# Mutating a minibinder against a Vibrio iron-containing alcohol dehydrogenase

The target is an iron-containing alcohol dehydrogenase from Vibrio.

Target sequence: APKLVPIMAALDPDLLIGLPAKITADTGIDALTHAVEAYISRNATPETQAYSVAAIKLIFRYLPKAVAQGGDIEARYKMAMASYYAGLAFTKASLGYVHAFAHNLGARYGLPHGMANGLALLPVLKFSLPEIEDELRTLAEKTNINTKDKPSAEHFLEQIASLYDAIGIEKCTTAIKQDDIEDLVDLILKEAHWNYPVPKFMNSEECARLLIEISA

Starting minibinder: STREKFNKAASKFDGLFEEVRKASEETGNIKLKMLYYFLQSLLQLQAAIRAYFKSNDPEVVKIAEENFPVYEEGVDEQTARYAKLYAEAIKERQ

All structures and binding effects described here were computed, not measured.

## Design 1

The binder's Ala48, in helix 2, rested against the target's Tyr77. Mutating Ala48 to Gly had a strongly negative predicted effect. Gly48 only grazed target Leu16 and Tyr77, and binder Leu45 lost hold of Tyr77. Glycine removes a packing methyl and loosens helices, which probably hurt in these surroundings.

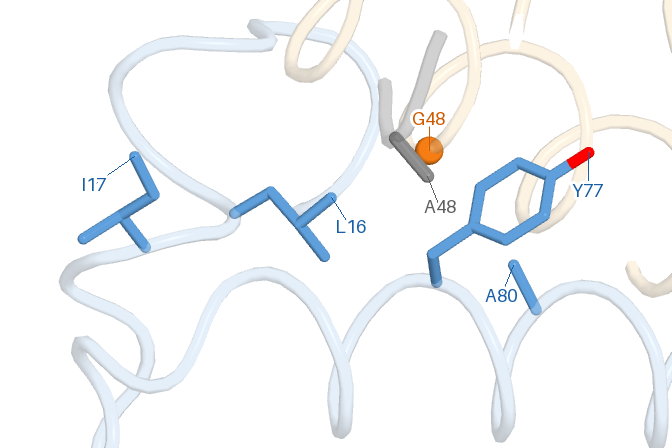
Ala48 to Gly near target Leu16, Tyr77 and Ala80, with the old side chain gray, the new orange and target residues blue. Each close-up shows one of several predicted models, with close polar atoms joined by dashes; the text follows the consensus of the predictions, so the two can differ.

## Design 2

Phe38 to Gln replaced a helix 2 ring lying against the target's Tyr84, Gly87 and Leu88. The design scored far below its parent, the best design so far. No reliable pose emerged, but a polar amide likely suits this hydrophobic patch poorly.

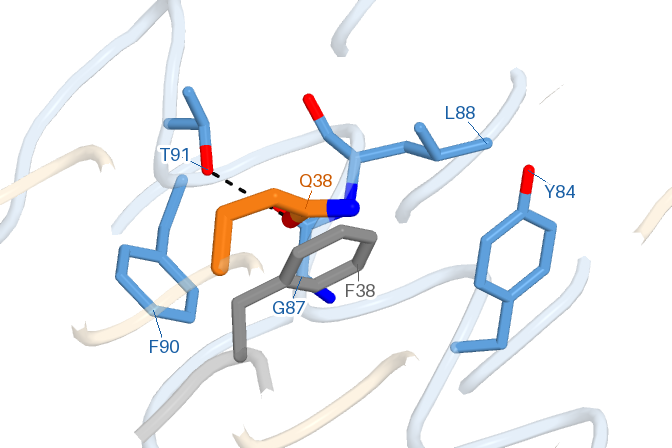
Phe38 to Gln, with target Tyr84, Gly87 and Leu88.

## Design 3

Phe38 to Leu, Ala48 to Gly and Ala51 to Thr changed residues touching the target's Tyr84 patch, Tyr77 and Ile17, respectively. The result was a much poorer predicted binder. Leu38 kept the ring's partners and added Thr91, but Gly48 and Thr51 hardly reached the target. Gly48 alone had been costly, so leucine cannot be judged here.

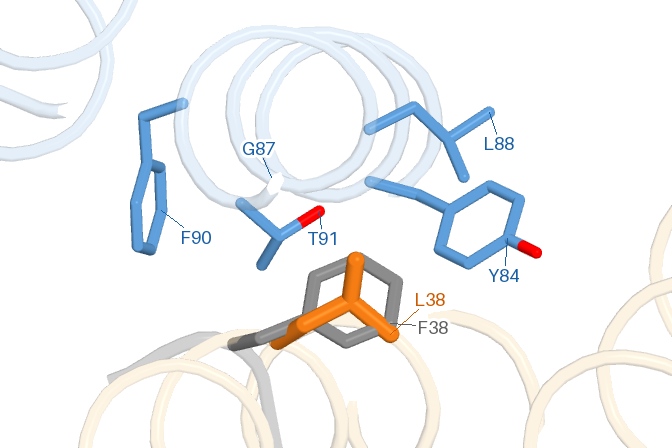
Phe38 to Leu, with target Tyr84, Leu88 and Thr91.

## Design 4

Leu43, in helix 2, only brushed the target's Pro13, and Leu43 to Val scored far below the parent. Val43 packed against target Ala10, while binder Ser41 lost a hydrogen bond to Ser83. Valine's low helix propensity may have mattered more than the new contact.

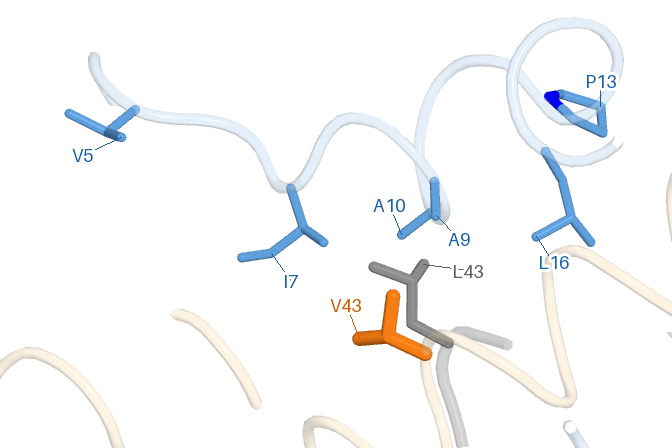
Leu43 to Val, with target Ala10 and Pro13.

## Design 5

Ala47 to Gly removed a methyl touching the target's Pro13 and Leu16, and Val60 to Phe enlarged a helix 3 residue with no stable target contact. The predicted effect was positive, and this became the parent. Gly47 lost its contacts, while Phe60 reached target Ile73. That hydrophobic pairing is a plausible cause, though neither mutation was tested alone.

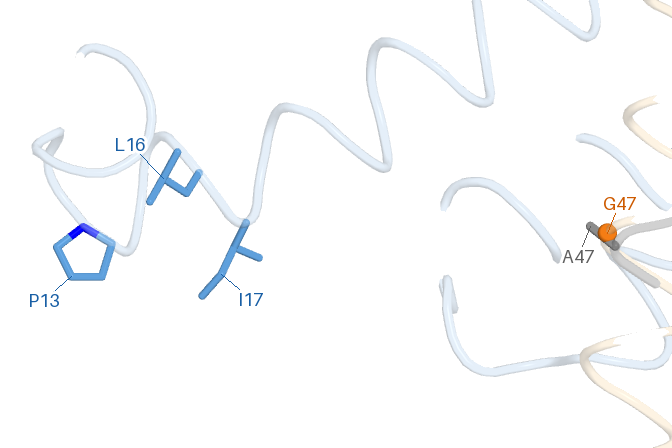
Ala47 to Gly, with target Pro13 and Leu16.

## Design 6

Tyr52 to Arg, Ile63 to Val and Asn67 to Asp altered three residues around the target's Tyr77. Tyr52 also touched Ile73 and Glu74, and Asn67 hydrogen-bonded to Tyr77. This design fell far below the parent in score. Arg52 formed a salt bridge with Glu74 but left Ile73, Val63 scarcely reached Tyr77, and Asp67 kept only the hydrogen bond. The combined loss of packing probably outweighed the charge pair.

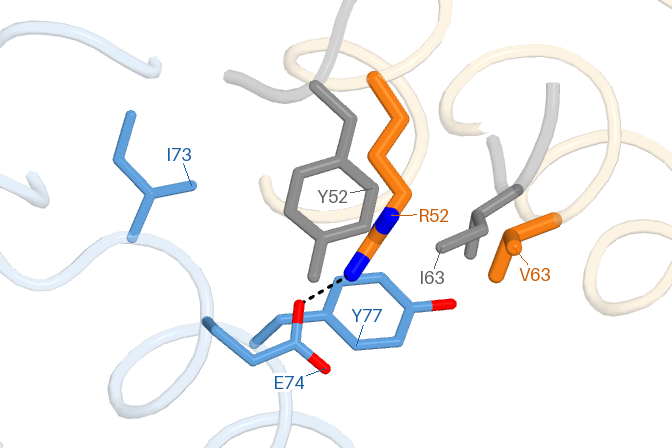
Tyr52 to Arg and Ile63 to Val, with target Ile73, Glu74 and Tyr77.

## Design 7

Ile49 to Glu and Ser55 to Arg put charges at helix 2 positions that had grazed the target's Tyr77 and Ile73, respectively. The predicted effect was strongly negative. Glu49 packed against Tyr77, and Arg55 met Ile73 and paired with target Asp14, but binder Ser41 lost its hydrogen bonds to Ser83. That loss, or the cost of partly burying glutamate, may be responsible.

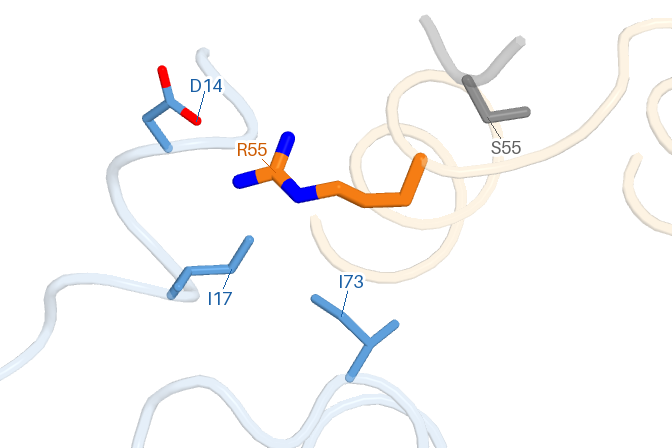
Ser55 to Arg, with target Asp14 and Ile73 and the old binder superposed on the new pose.

## Design 8

Lys33, in helix 2, lightly touched the target's His103. Lys33 to Met gave a better predicted binder and was carried forward. Met33 brushed His103 and Tyr196, and binder Arg81 regained contact with Thr91. An uncharged chain may sit more easily beside these rings, although such light contacts explain little.

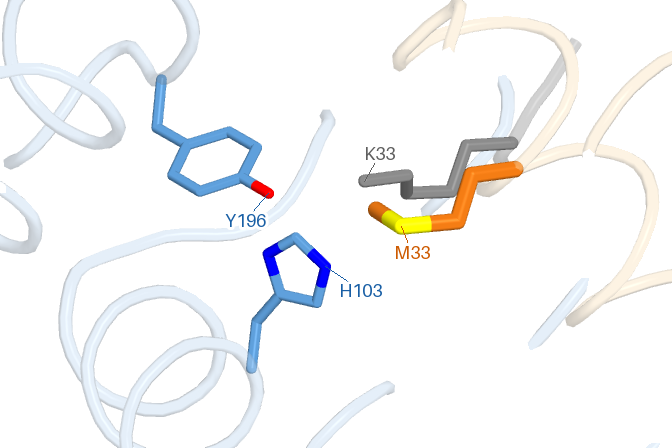
Lys33 to Met, with target His103 and Tyr196.

## Design 9

Ile63 to Glu changed a helix 3 residue packed against the target's Tyr77. The predicted effect was roughly neutral, so the parent stayed. Glu63 exchanged that packing for a salt bridge to target Lys78, apparently an even trade.

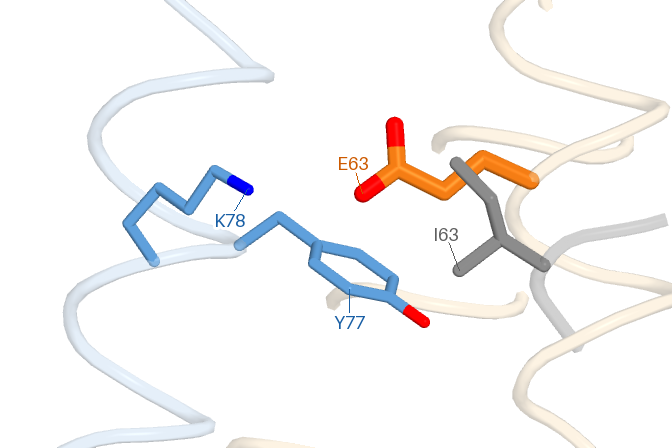
Ile63 to Glu, with target Tyr77 and Lys78.

## Design 10

Asn67, in helix 3, both packed against and hydrogen-bonded to the target's Tyr77. Asn67 to Thr scored above the parent and replaced it. Both interactions persisted, so the contacts do not explain the gain. Threonine's methyl may suit the aromatic neighbor while its hydroxyl preserves the bond.

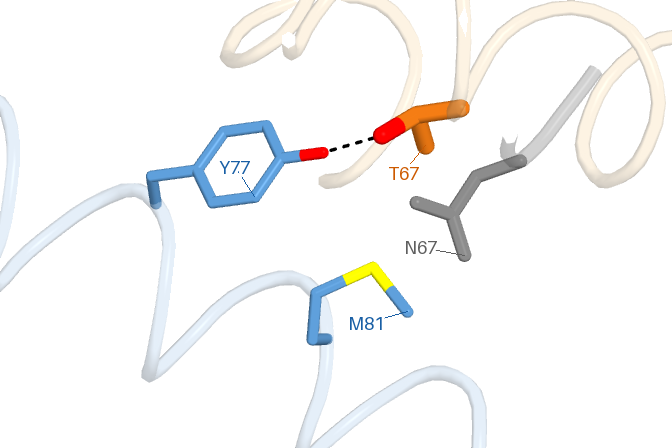
Asn67 to Thr, with target Tyr77 and Met81.

## Design 11

Glu25 to Phe, Leu43 to Trp and Val70 to Tyr introduced an aromatic into each helix. Glu25 had grazed the target's Ala1, while Leu43 lay against Met8 and Val70 against Tyr84. The design was a far poorer predicted binder. Phe25 found no lasting partner, Trp43 met Ala10 and Leu11, and Tyr70 added a backbone hydrogen bond with Tyr84. Crowding is possible, but the contacts identify no culprit.

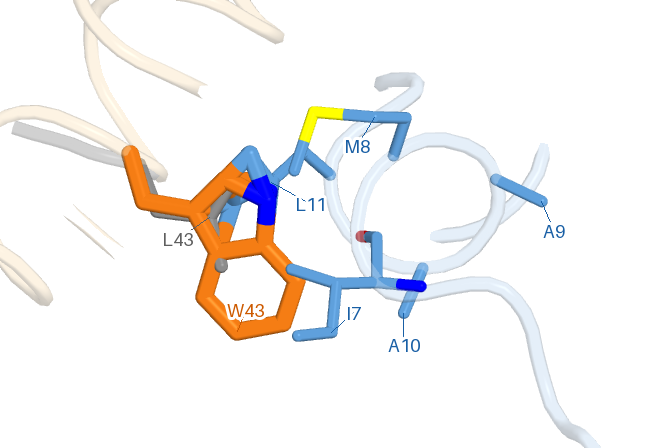
Leu43 to Trp, with target Met8, Ala10 and Leu11.

## Design 12

Ala51 to Leu extended a helix 2 residue that just reached the target's Ile73. It scored about level with the parent and was not kept. Leu51 packed against target Ile17, seemingly too little benefit by itself.

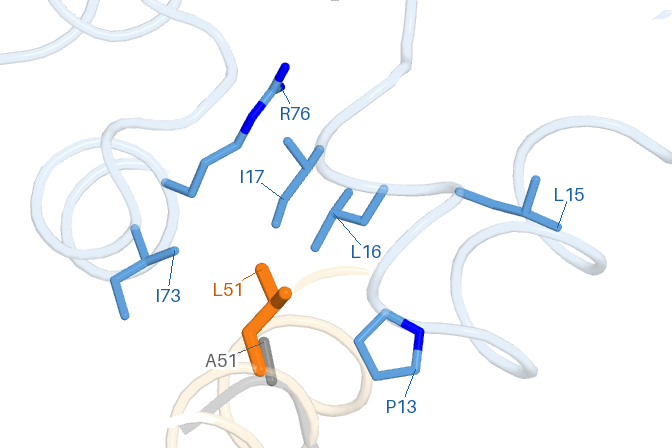
Ala51 to Leu, with target Ile17 and Ile73.

## Design 13

Ser24 to Glu changed a helix 1 residue clear of the target, and Gln44 to Asn shortened one that touched the target's Ala80 and hydrogen-bonded to Ser83. The predicted effect was large and negative. The pose shifted, with Asn44 only skimming Thr27, Ala80 and Ser83. Since Glu24 still made no stable contact, asparagine's shorter reach is the likelier cause.

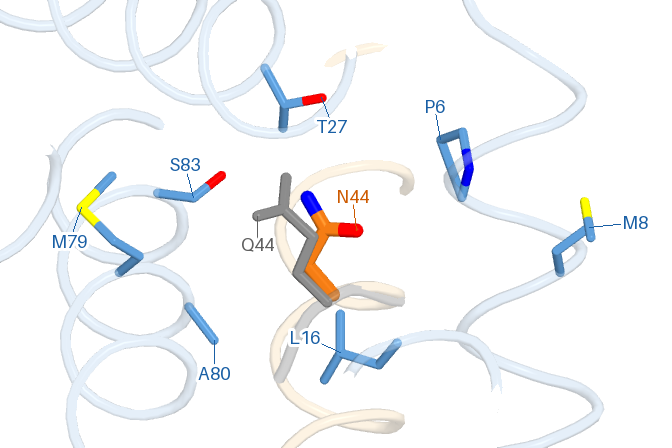
Gln44 to Asn, with target Thr27, Ala80 and Ser83.

## Design 14

Ala48 to Gly and Ala51 to Leu were combined with Gly74 to Asp in helix 3. Ala48 had packed against the target's Tyr77, while Ala51 and Gly74 had grazed Ile73 and Tyr84, respectively. This was a better predicted binder, and all three were carried forward.

Leu51 now lay against target Leu16, Ile17 and Arg76, Asp74 packed against and hydrogen-bonded to Tyr84, and binder Arg81 bonded to Thr91. Gly48 had been costly alone and Leu51 neutral, so context evidently mattered. Glycine may have let leucine settle closer, or Asp74 may have supplied the gain.

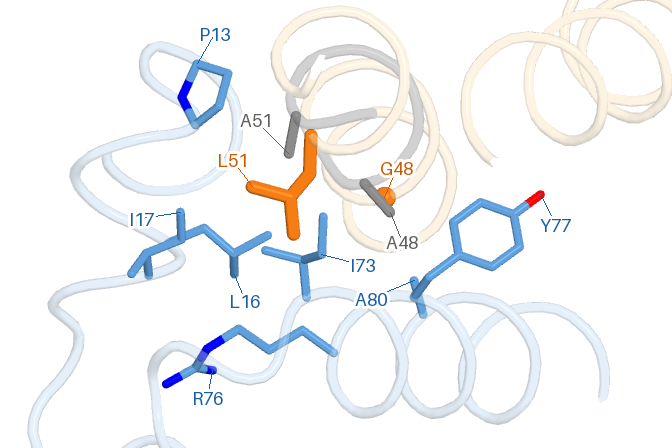
Ala51 to Leu and Ala48 to Gly, with target Leu16, Ile17, Arg76 and Tyr77.

## Design 15

Gln44 to Lys, Gln46 to Glu and Asp74 to Asn each changed a charge. Gln44 had rested against the target's Ala80 and Ser83, Gln46 had brushed Ala10, and Asp74 had engaged Tyr84. The design scored far below the parent. Lys44 lost Ala80, Asn74 kept its hydrogen bond but not its packing, and binder Arg81 lost its bond to Thr91. Any of these could have contributed.

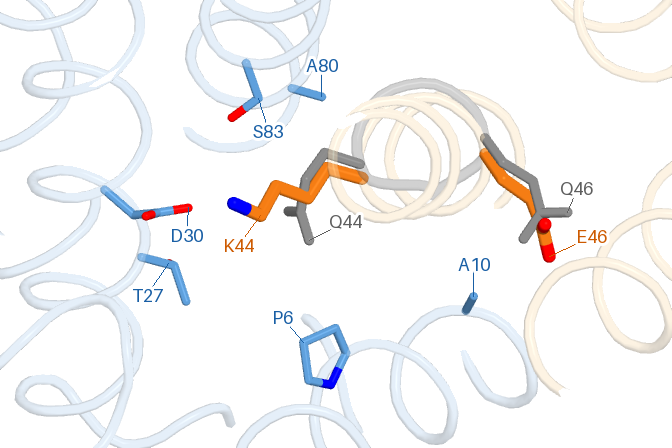
Gln44 to Lys and Gln46 to Glu, with target Ala10, Ala80 and Ser83.

## Design 16

Phe38 to Trp enlarged the ring on the target's Gly87, Leu88 and Phe90, while Arg50 to Tyr replaced a residue touching Pro13 and hydrogen-bonded to the Ala10 backbone. The predicted effect was negligible, and the parent stood. Trp38 added Tyr84, and Tyr50 lay along Leu11, Asp12 and Pro13 without the hydrogen bond. Both rings seem tolerated, unless their effects cancelled.

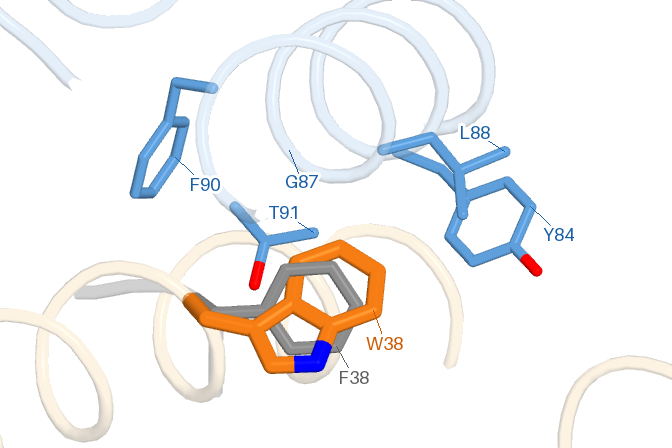
Phe38 to Trp, with target Tyr84, Gly87, Leu88 and Phe90.

## Design 17

Leu51 was packed against the target's Leu16, Ile17 and Arg76. Leu51 to Pro made a much poorer predicted binder. Only the Ile17 contact survived, and proline, lacking a backbone NH, probably also distorted helix 2.

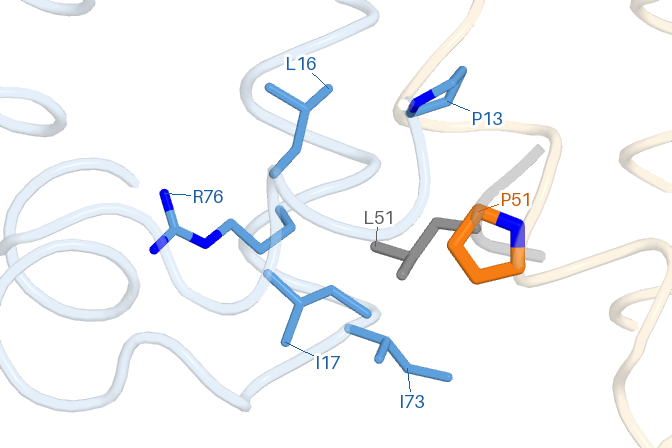
Leu51 to Pro, with target Leu16, Ile17 and Arg76.

## Design 18

Arg21 to Gln, Gln44 to Ala and Leu45 to Gln were made together. Arg21 had no stable target contact, Gln44 met the target's Ala80 and Ser83, and Leu45 met Tyr84. The predicted effect was negative. Ala44 hardly reached its partners, Gln45 lay against Met81 and Tyr84, and binder Val70 lost Tyr84. Thinner packing and an amide on a hydrophobic surface are both plausible causes.

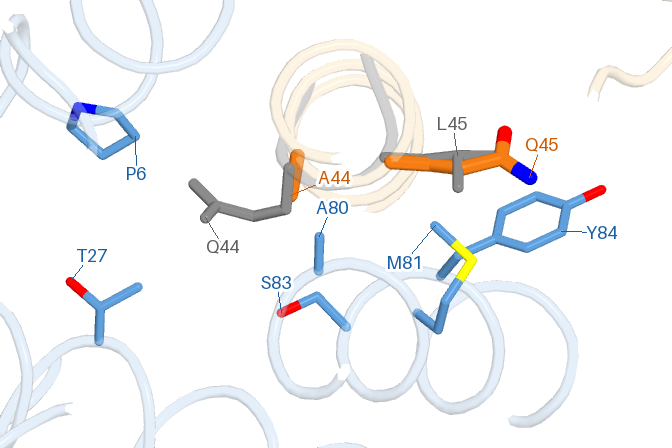
Leu45 to Gln and Gln44 to Ala, with target Ala80, Met81, Ser83 and Tyr84.

## The final design and what the target wants

Design 14 was the best overall, scoring far above the start with a confidently predicted interface. It carried Lys33 to Met, Ala47 to Gly, Ala48 to Gly, Ala51 to Leu, Val60 to Phe, Asn67 to Thr and Gly74 to Asp.

Final sequence: STREKFNKAASKFDGLFEEVRKASEETGNIKLMMLYYFLQSLLQLQGGIRLYFKSNDPEFVKIAEETFPVYEEDVDEQTARYAKLYAEAIKERQ

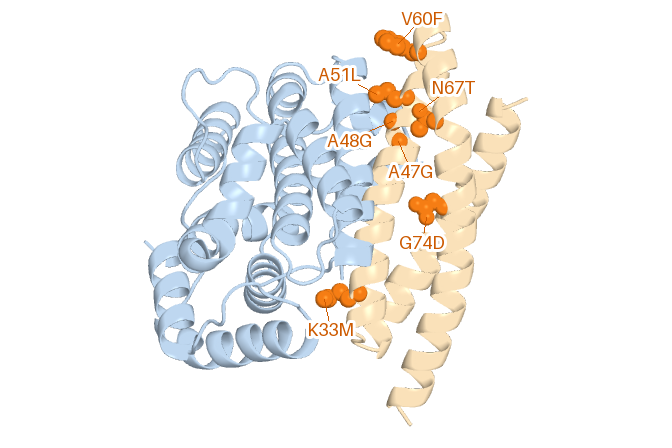
The final complex, with the target pale blue, the binder pale orange and side chains differing from the start as orange spheres.

The predictions favored a largely hydrophobic helix 2. The binder's Met34, Tyr37 and an aromatic at 38 covered the target around Phe90, with uncharged Met33 beside His103. Leu42 and Leu45 met target Tyr84, Leu51 met Leu16 and Ile17, and Tyr52 met Ile73 and Tyr77. Leu43 and Gln44 seemed worth keeping, since every design changing either scored lower, though Gln44 was never changed alone.

On helix 3, the favored designs placed Phe60 against target Ile73 and used short hydrogen-bonding side chains against the two tyrosines, Thr67 for Tyr77 and Asp74 for Tyr84.

The predictions argued against glutamine at 38, proline at 51, and glycine at 48 without accompanying changes. No design that added a salt bridge scored above its parent, so they favored preserving close packing over trading it for charge pairs.